The starting design is an 87-residue minibinder that rests two of its helices, 1 and 4, against an acyl carrier protein from Actinomycetes.

Target: MSDNQVTTAHPAAAGLTMTELVQLLASETGAVAAADSIDDSTTFEDIGVDSLGLLGVITAIERGRGVNLPEESQQLERVTEFVSMVNDNLRKVG

Starting design: SNLTKTEKLYIKKLHKEIGPGEPPDEAILEALKGEKDVDKYFDKLINKVLEKEKKEGKRTRKSENILFNLEKFKEIVKEIVEAKKNQ

Modelled complex:
Amino acid sequence: MSDNQVTTAHPAAAGLTMTELVQLLASETGAVAAADSIDDSTTFEDIGVDSLGLLGVITAIERGRGVNLPEESQQLERVTEFVSMVNDNLRKVG
Amino acid sequence: SNLTKTEKLYIKKLHKEIGPGEPPDEAILEALKGEKDVDKYFDKLINKVLEKEKKEGKRTRKSENILFNLEKFKEIVKEIVEAKKNQ
């Protein structure tokens, strides 16, 4: 019996999805974006989120998930790169 | 105390943007001993943002984000202050 039970709480519950990020952006910054309108070229600036707003989202993720994100997450301009970095860090905690 | 490193950075950056001449956020948090002190501190910051909006004649996406997060952090700091009283 394995000690590291893989949770059936798949990426949607343990990882950050684009849908969840869009919801966080709305609740933490008031920015409005549709998850399926975001592609690899979309920046936080494109959807009206500045560096201070991004810090606000980072604080929500850190507090809500009990993790510490690397400082590099604060500098990412592209939304998809941010999601990837967050998920890399969430997997390392788990 | 119980704020994350990023939360401390956010509060510090916010002070710089709003123009407070206050000590670092850790010293400010240590000085806040009750919910009324927390309210006074954050409401002062909120009012500074509102005054800036009046001078500019508009509410921007940035000011909405700042106001939203100030309310969020006010509640977080209240929880921290209450937890310290129970120690």

On helix 1, Y10 and K13 lie against target L52 and L55, T6 hydrogen-bonds to target E62, and E7 pairs with target R63. On helix 4, F68, N69 and K72 gather around target E28. The structures are modelled and every effect on binding is a prediction, with nothing measured. Each variant is built on the best design so far, the incumbent, and compared with it. Residues belong to the binder unless marked as the target's.

What does E17->A/F68->M do? E17 on helix 1 grazes target L52, while F68 on helix 4 lies against target S27 and E28.

Result: The variant is far less likely to bind, by the model, and has no reliable pose. Trading a flat aromatic ring for flexible methionine may cost packing, though the alanine could also be responsible.

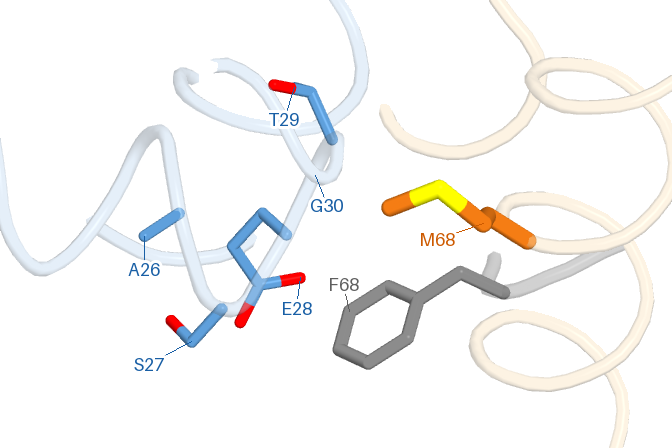
F68->M overlaid on the earlier pose near target S27, E28 and T29, with the old side chain gray, the new one orange and target residues blue. The close-ups each come from a single predicted structure, whose polar contacts are dashed; some don't hold up in repeat predictions, and the text doesn't count them.

How does L9->R/Y10->K/L14->Y fare on helix 1? Y10 covers target L52 and L55, L9 brushes target L55 and Q74, and L14 just reaches target L52.

Result: Predicted binding is much weaker, with no dependable placement. Two new charges and a bulky ring arrive together beside the target's leucines, so the cause cannot be singled out.

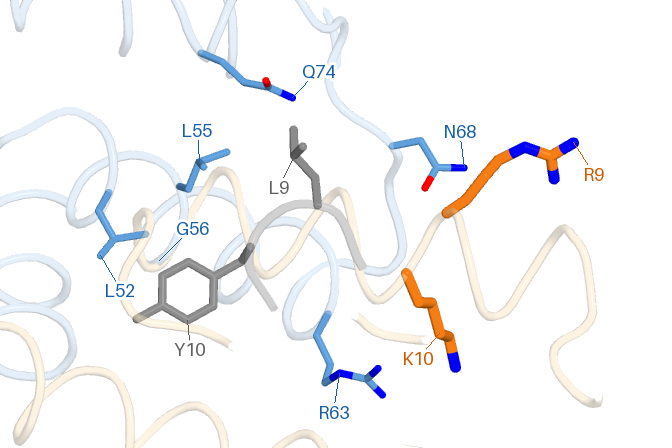
Y10->K and L9->R overlaid on the earlier pose near target L52, L55 and Q74.

What about L14->M/R61->M/K62->Q? All three contacts are faint: L14 with target L52 and, on helix 4, R61 with target T29, G30, A31 and G48, and K62 with target D50.

Result: The model finds binding far less likely and settles on no clear pose. Removing two positive charges may reduce attraction to this acidic target.

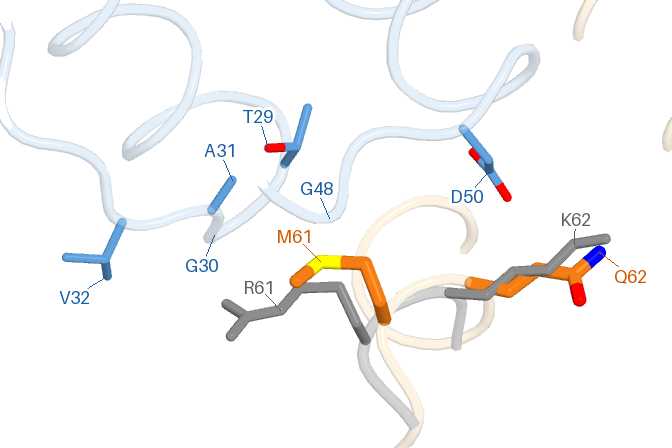
R61->M and K62->Q overlaid on the earlier pose near target T29, G30 and D50.

What happens with R61->F/F73->K on helix 4? R61 skims the target around G30, and F73 grazes target T59.

Result: This variant is predicted to bind much more weakly and cannot be placed reliably. Such light contacts explain little, although lysine in place of phenylalanine might disturb the binder's own packing.

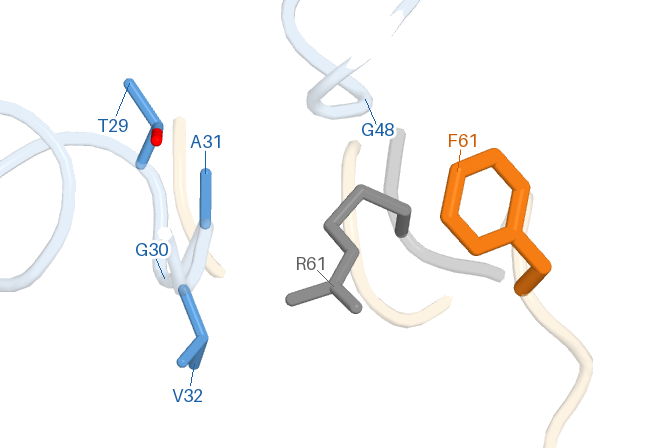
R61->F overlaid on the earlier pose near target T29, G30 and A31.

How does helix 1 take K5->R/L9->A? K5 forms a salt bridge with target E71, and L9 brushes target L55 and Q74.

Result: The variant is predicted to bind much more tightly and becomes the incumbent. R5 only grazes target E71, and A9 remains marginal. The gains appear on helix 4: N65 hydrogen-bonds to target D50, N69 meets target L52, and K72 bonds to the backbone of target S27. The pair may let the binder settle differently, but neither substitution is tested alone.

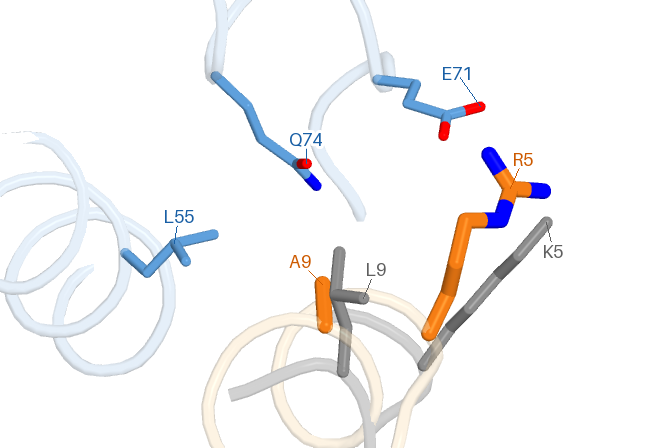
K5->R and L9->A beside target L55, E71 and Q74.

What comes of Y10->R/N69->Q? In the incumbent, Y10 rests on target L52, L55 and G56, and N69, on helix 4, touches target L52.

Result: Binding is far less likely, by the model. R10 keeps target L55 and G56 but leaves target L52. Q69 stays against that leucine and hydrogen-bonds to the backbone of target E28. These modest shifts do not reveal which substitution is costly.

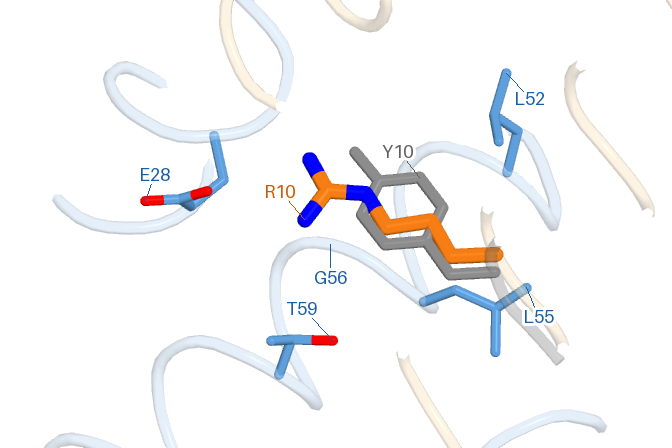
Y10->R beside target L52, L55 and G56.

And Y10->D/K13->I? Y10 covers target L52, L55 and G56, while K13 lies along the same two leucines and hydrogen-bonds to target S51.

Result: A much weaker interaction is predicted, without a trustworthy pose. Aspartate is short and charged, probably a poor cover for leucines, and isoleucine's side chain cannot hydrogen-bond.

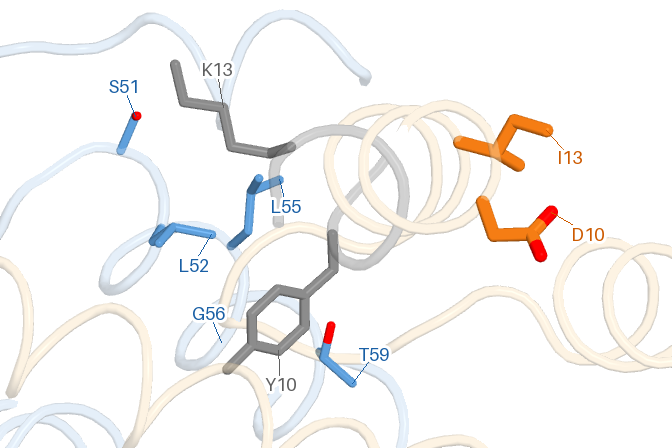
K13->I and Y10->D overlaid on the earlier pose near target S51, L52 and L55.

Where does Y10->R/L14->I/P20->L lead? Y10 sits on target L52, L55 and G56, L14 now leans on target L52, and P20, in a loop, makes no lasting target contact.

Result: The variant is more likely to bind, by the model, and takes over as incumbent. R10 lies across target L55, G56 and T59, hydrogen-bonds to that threonine and forms a salt bridge with target E28. I14 keeps target L52, and L20 stays clear. N69 gains a bond to the backbone of target L52, while K72 loses its bond to target S27. Arginine's long stem and charged tip plausibly suit a greasy patch bordered by an acid. Yet it failed alongside Q69, so context matters, and the credit belongs to the trio.

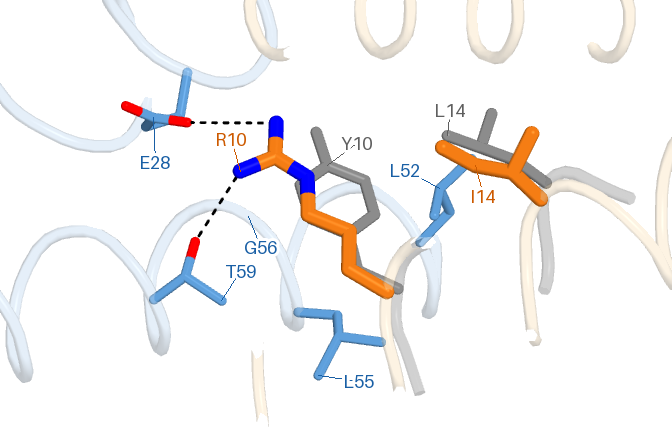
Y10->R and L14->I beside target E28, L52, L55 and T59.

What does K13->E/E17->Q/N69->Q bring? K13 bonds to target S51 and covers target L52 and L55. E17 sits near the like charge of target D50, and N69 holds target L52 by packing and a backbone hydrogen bond.

Result: Predicted binding is weaker. E13 retains the serine bond and both leucines, Q17 hydrogen-bonds to target D50, and Q69 moves its bond to the backbone of target E28. Relieving the repulsion at position 17 may help, but apparently not enough to offset the other changes.

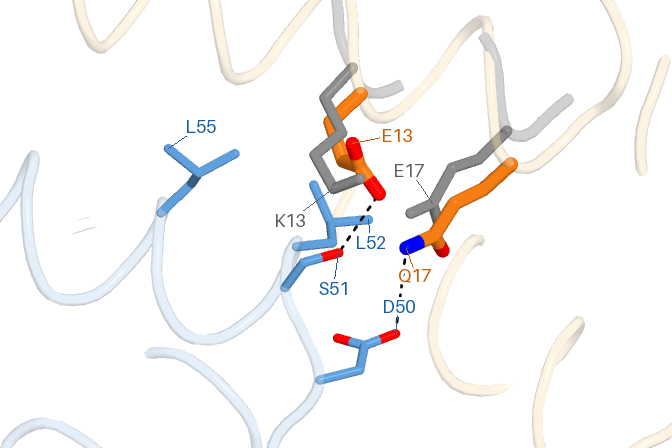
K13->E and E17->Q beside target D50, S51 and L52.

What is the effect of K13->E/P24->S/L32->F? K13 contacts target S51, L52 and L55, whereas loop residues P24 and L32 have no steady partner on the target.

Result: The model makes this variant far less likely to bind. E13 still bonds to target S51 and the loop positions stay clear, but N65 loses its bond to target D50. A negative charge near that aspartate may be unwelcome, or the loop changes may affect the fold.

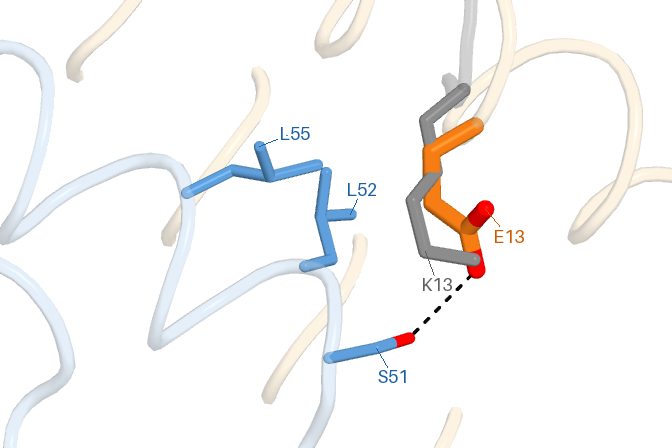
K13->E beside target S51, L52 and L55.

How about R10->L/I14->L/N65->T? R10 links target E28 and T59 while covering target L55 and G56, I14 touches target L52, and N65 hydrogen-bonds to target D50.

Result: It is predicted to bind much more weakly. L10 meets target L52 and L55 but cannot supply arginine's polar contacts. L14 keeps target L52, and T65 leaves target D50 for the backbone of target T29. More hydrophobic contact seems a poor exchange for the lost polar links.

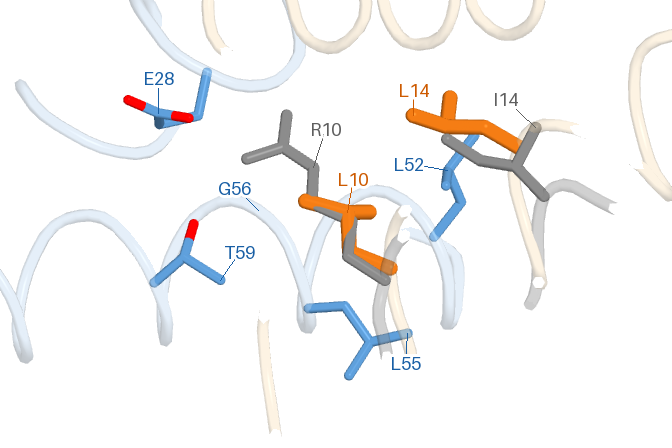
R10->L and I14->L beside target E28, L52, L55 and T59.

What follows from K40->E/N69->Q? K40 on helix 3 has no regular target contact, and N69 bonds to the backbone of target L52.

Result: Binding becomes far less likely, by the model. E40 stays clear, Q69 bonds to the backbone of target G53 instead, and R10 loses its salt bridge with target E28. Glutamine's extra carbon may upset the local fit, though the charge reversal could contribute.

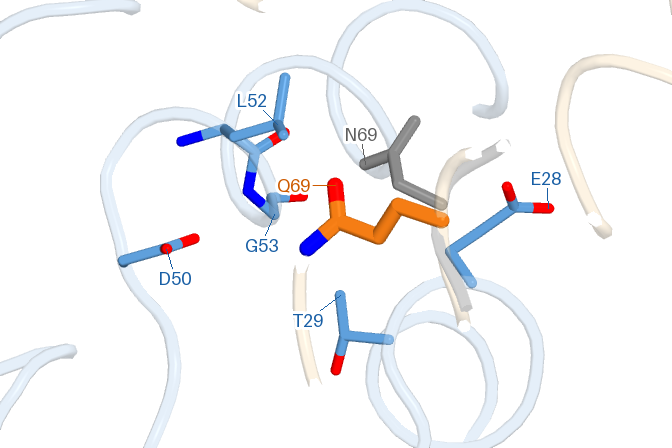
N69->Q beside target E28, L52 and G53.

How does N69->Q/K78->Y compare? N69 packs against target L52 and bonds to its backbone, while K78, also on helix 4, makes no sustained contact.

Result: The prediction is again much weaker binding. Y78 finds no partner, Q69 bonds to the backbone of target E28, and the R10 salt bridge disappears. The same loss with a different companion substitution casts suspicion on Q69.

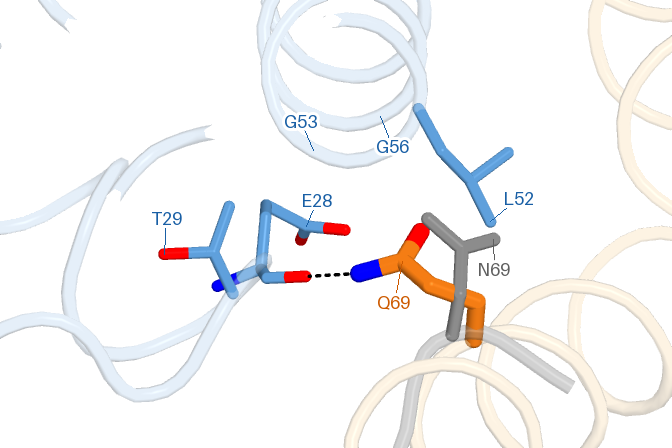
N69->Q beside target E28, T29 and L52.

What does helix 4 make of K72->A/I80->M? K72 rests on target E28, and I80 on target R63.

Result: By the model, the variant is far less likely to bind. A72 only skims target S27 and E28, M80 has no steady contact, and N65 loses its bond to target D50. Giving up two packing points probably loosens this helix.

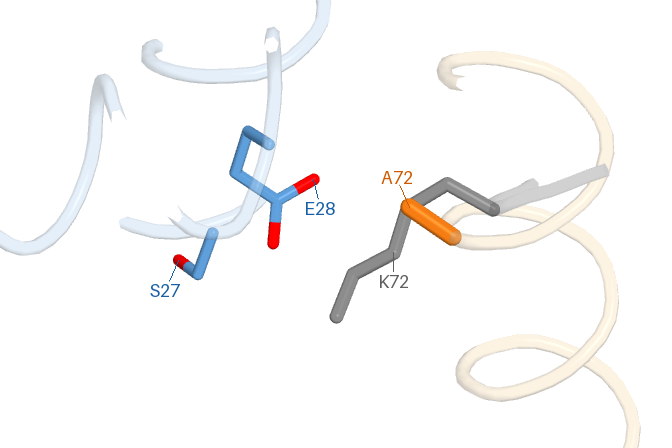
K72->A beside target S27 and E28.

What happens under K13->E/K44->E? K13 bonds to target S51 and lies over target L52 and L55, while K44 on helix 3 has no steady contact.

Result: This pair is predicted to bind much more weakly. E13 preserves most of lysine's contacts and E44 makes none, so contacts explain little. Two charge reversals may make the binder less attractive to an acidic protein.

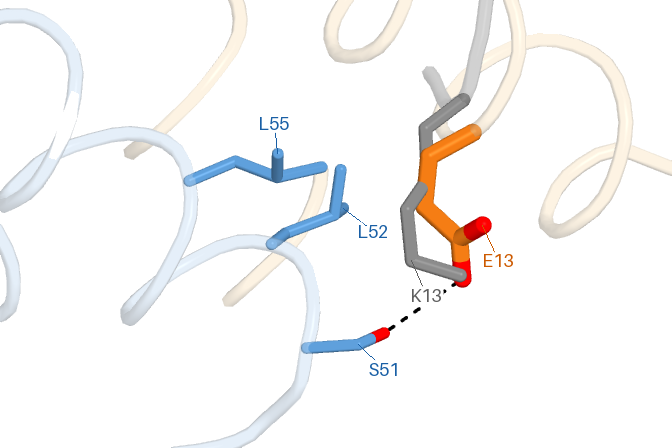
K13->E beside target S51, L52 and L55.

What does K13->E/N69->Q give? K13 and N69 both touch target L52, and they hydrogen-bond to target S51 and the target L52 backbone, respectively.

Result: The modelled chance of binding falls sharply, and no reliable pose emerges. The earlier variant that also carried Q17 suffered less, suggesting that removing the charge at position 17 cushions this pair.

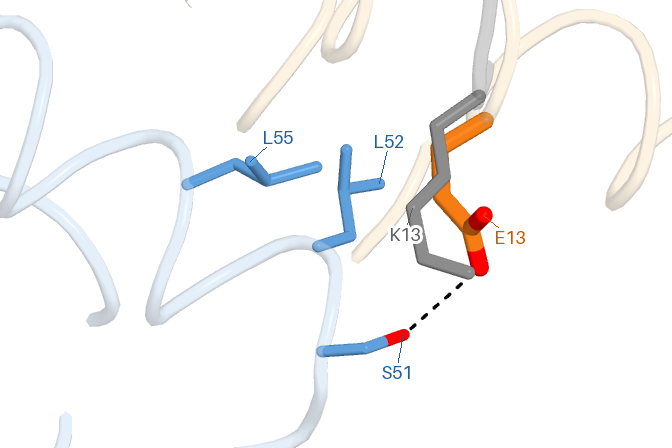
K13->E beside target S51, L52 and L55.

And E17->Q/N69->Q? E17 lies close to the negative charge of target D50, and N69 bonds to the backbone of target L52.

Result: Much weaker binding is predicted. Q17 touches target L52 without bonding to target D50, Q69 turns to the backbone of target E28, and R10 loses its salt bridge. The version that included E13 kept that bridge and lost less, so these effects do not seem simply additive.

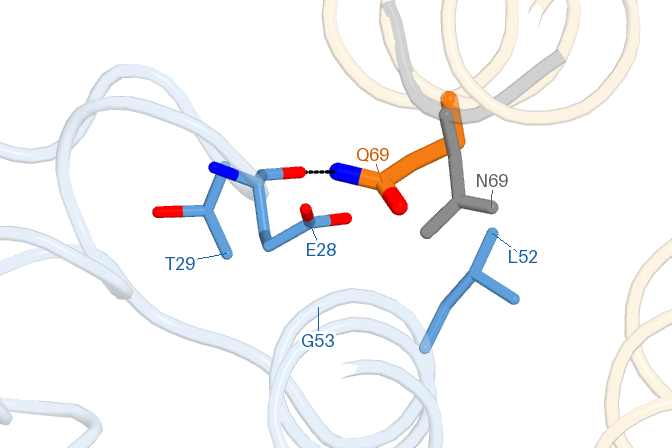
N69->Q beside target E28, L52 and G53.

How does A9->R/E17->D/I66->T turn out? A9 brushes target L55, E17 sits near target D50, and I66 on helix 4 grazes target L52.

Result: The variant is far less likely to bind, by the model. R9 gains a salt bridge with target E71 and a hydrogen bond to target Q74, while D17 and T66 only skim target L52. R10, however, loses its bridge to target E28, which the new contacts apparently cannot compensate for.

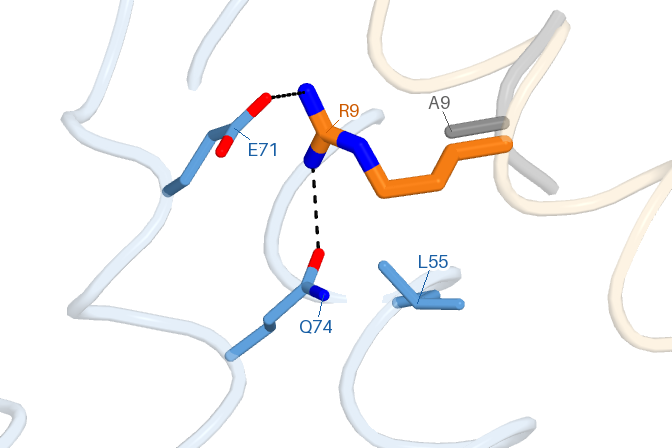
A9->R beside target L55, E71 and Q74.

The best design overall carries K5->R/L9->A and Y10->R/L14->I/P20->L. Its interface is modelled with confidence, and it is predicted to bind much more tightly than the start.

Final design: SNLTRTEKARIKKIHKEIGLGEPPDEAILEALKGEKDVDKYFDKLINKVLEKEKKEGKRTRKSENILFNLEKFKEIVKEIVEAKKNQ

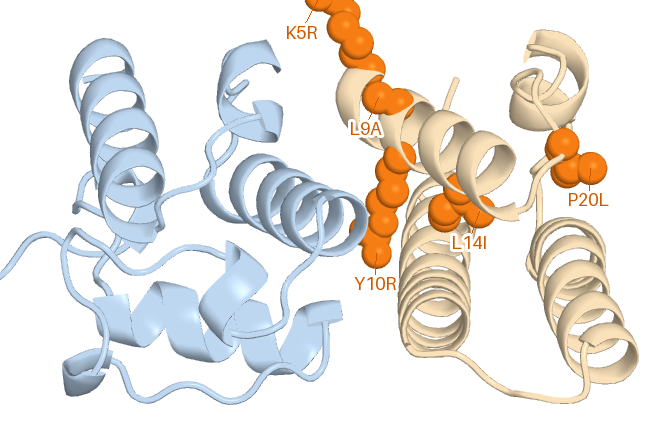
The final complex, with the target pale blue, the binder pale orange and side chains that differ from the start as orange spheres.

For this target, the predictions favor covering its L52 and L55 while making polar contacts around them. On helix 1, that means long, positive side chains at positions 10 and 13: arginine reaching target E28 and T59, and lysine reaching target S51. Hydrophobic I14 adds cover for target L52, while the small hydroxyl-bearing T6 meets target E62 and acidic E7 pairs with target R63. On helix 4, the predictions favor short amides at 65 and 69, bonding to target D50 and the target L52 backbone, with aromatic F68 and long K72 against target E28 and hydrophobic I80 against target R63.

They disfavor glutamine at 69, glutamate at 13 and arginine at 9, which appear only in losing variants, and they caution against stripping positive charge or breaking the bridge from R10 to target E28. Because every variant combines substitutions, these preferences remain inferences about individual positions.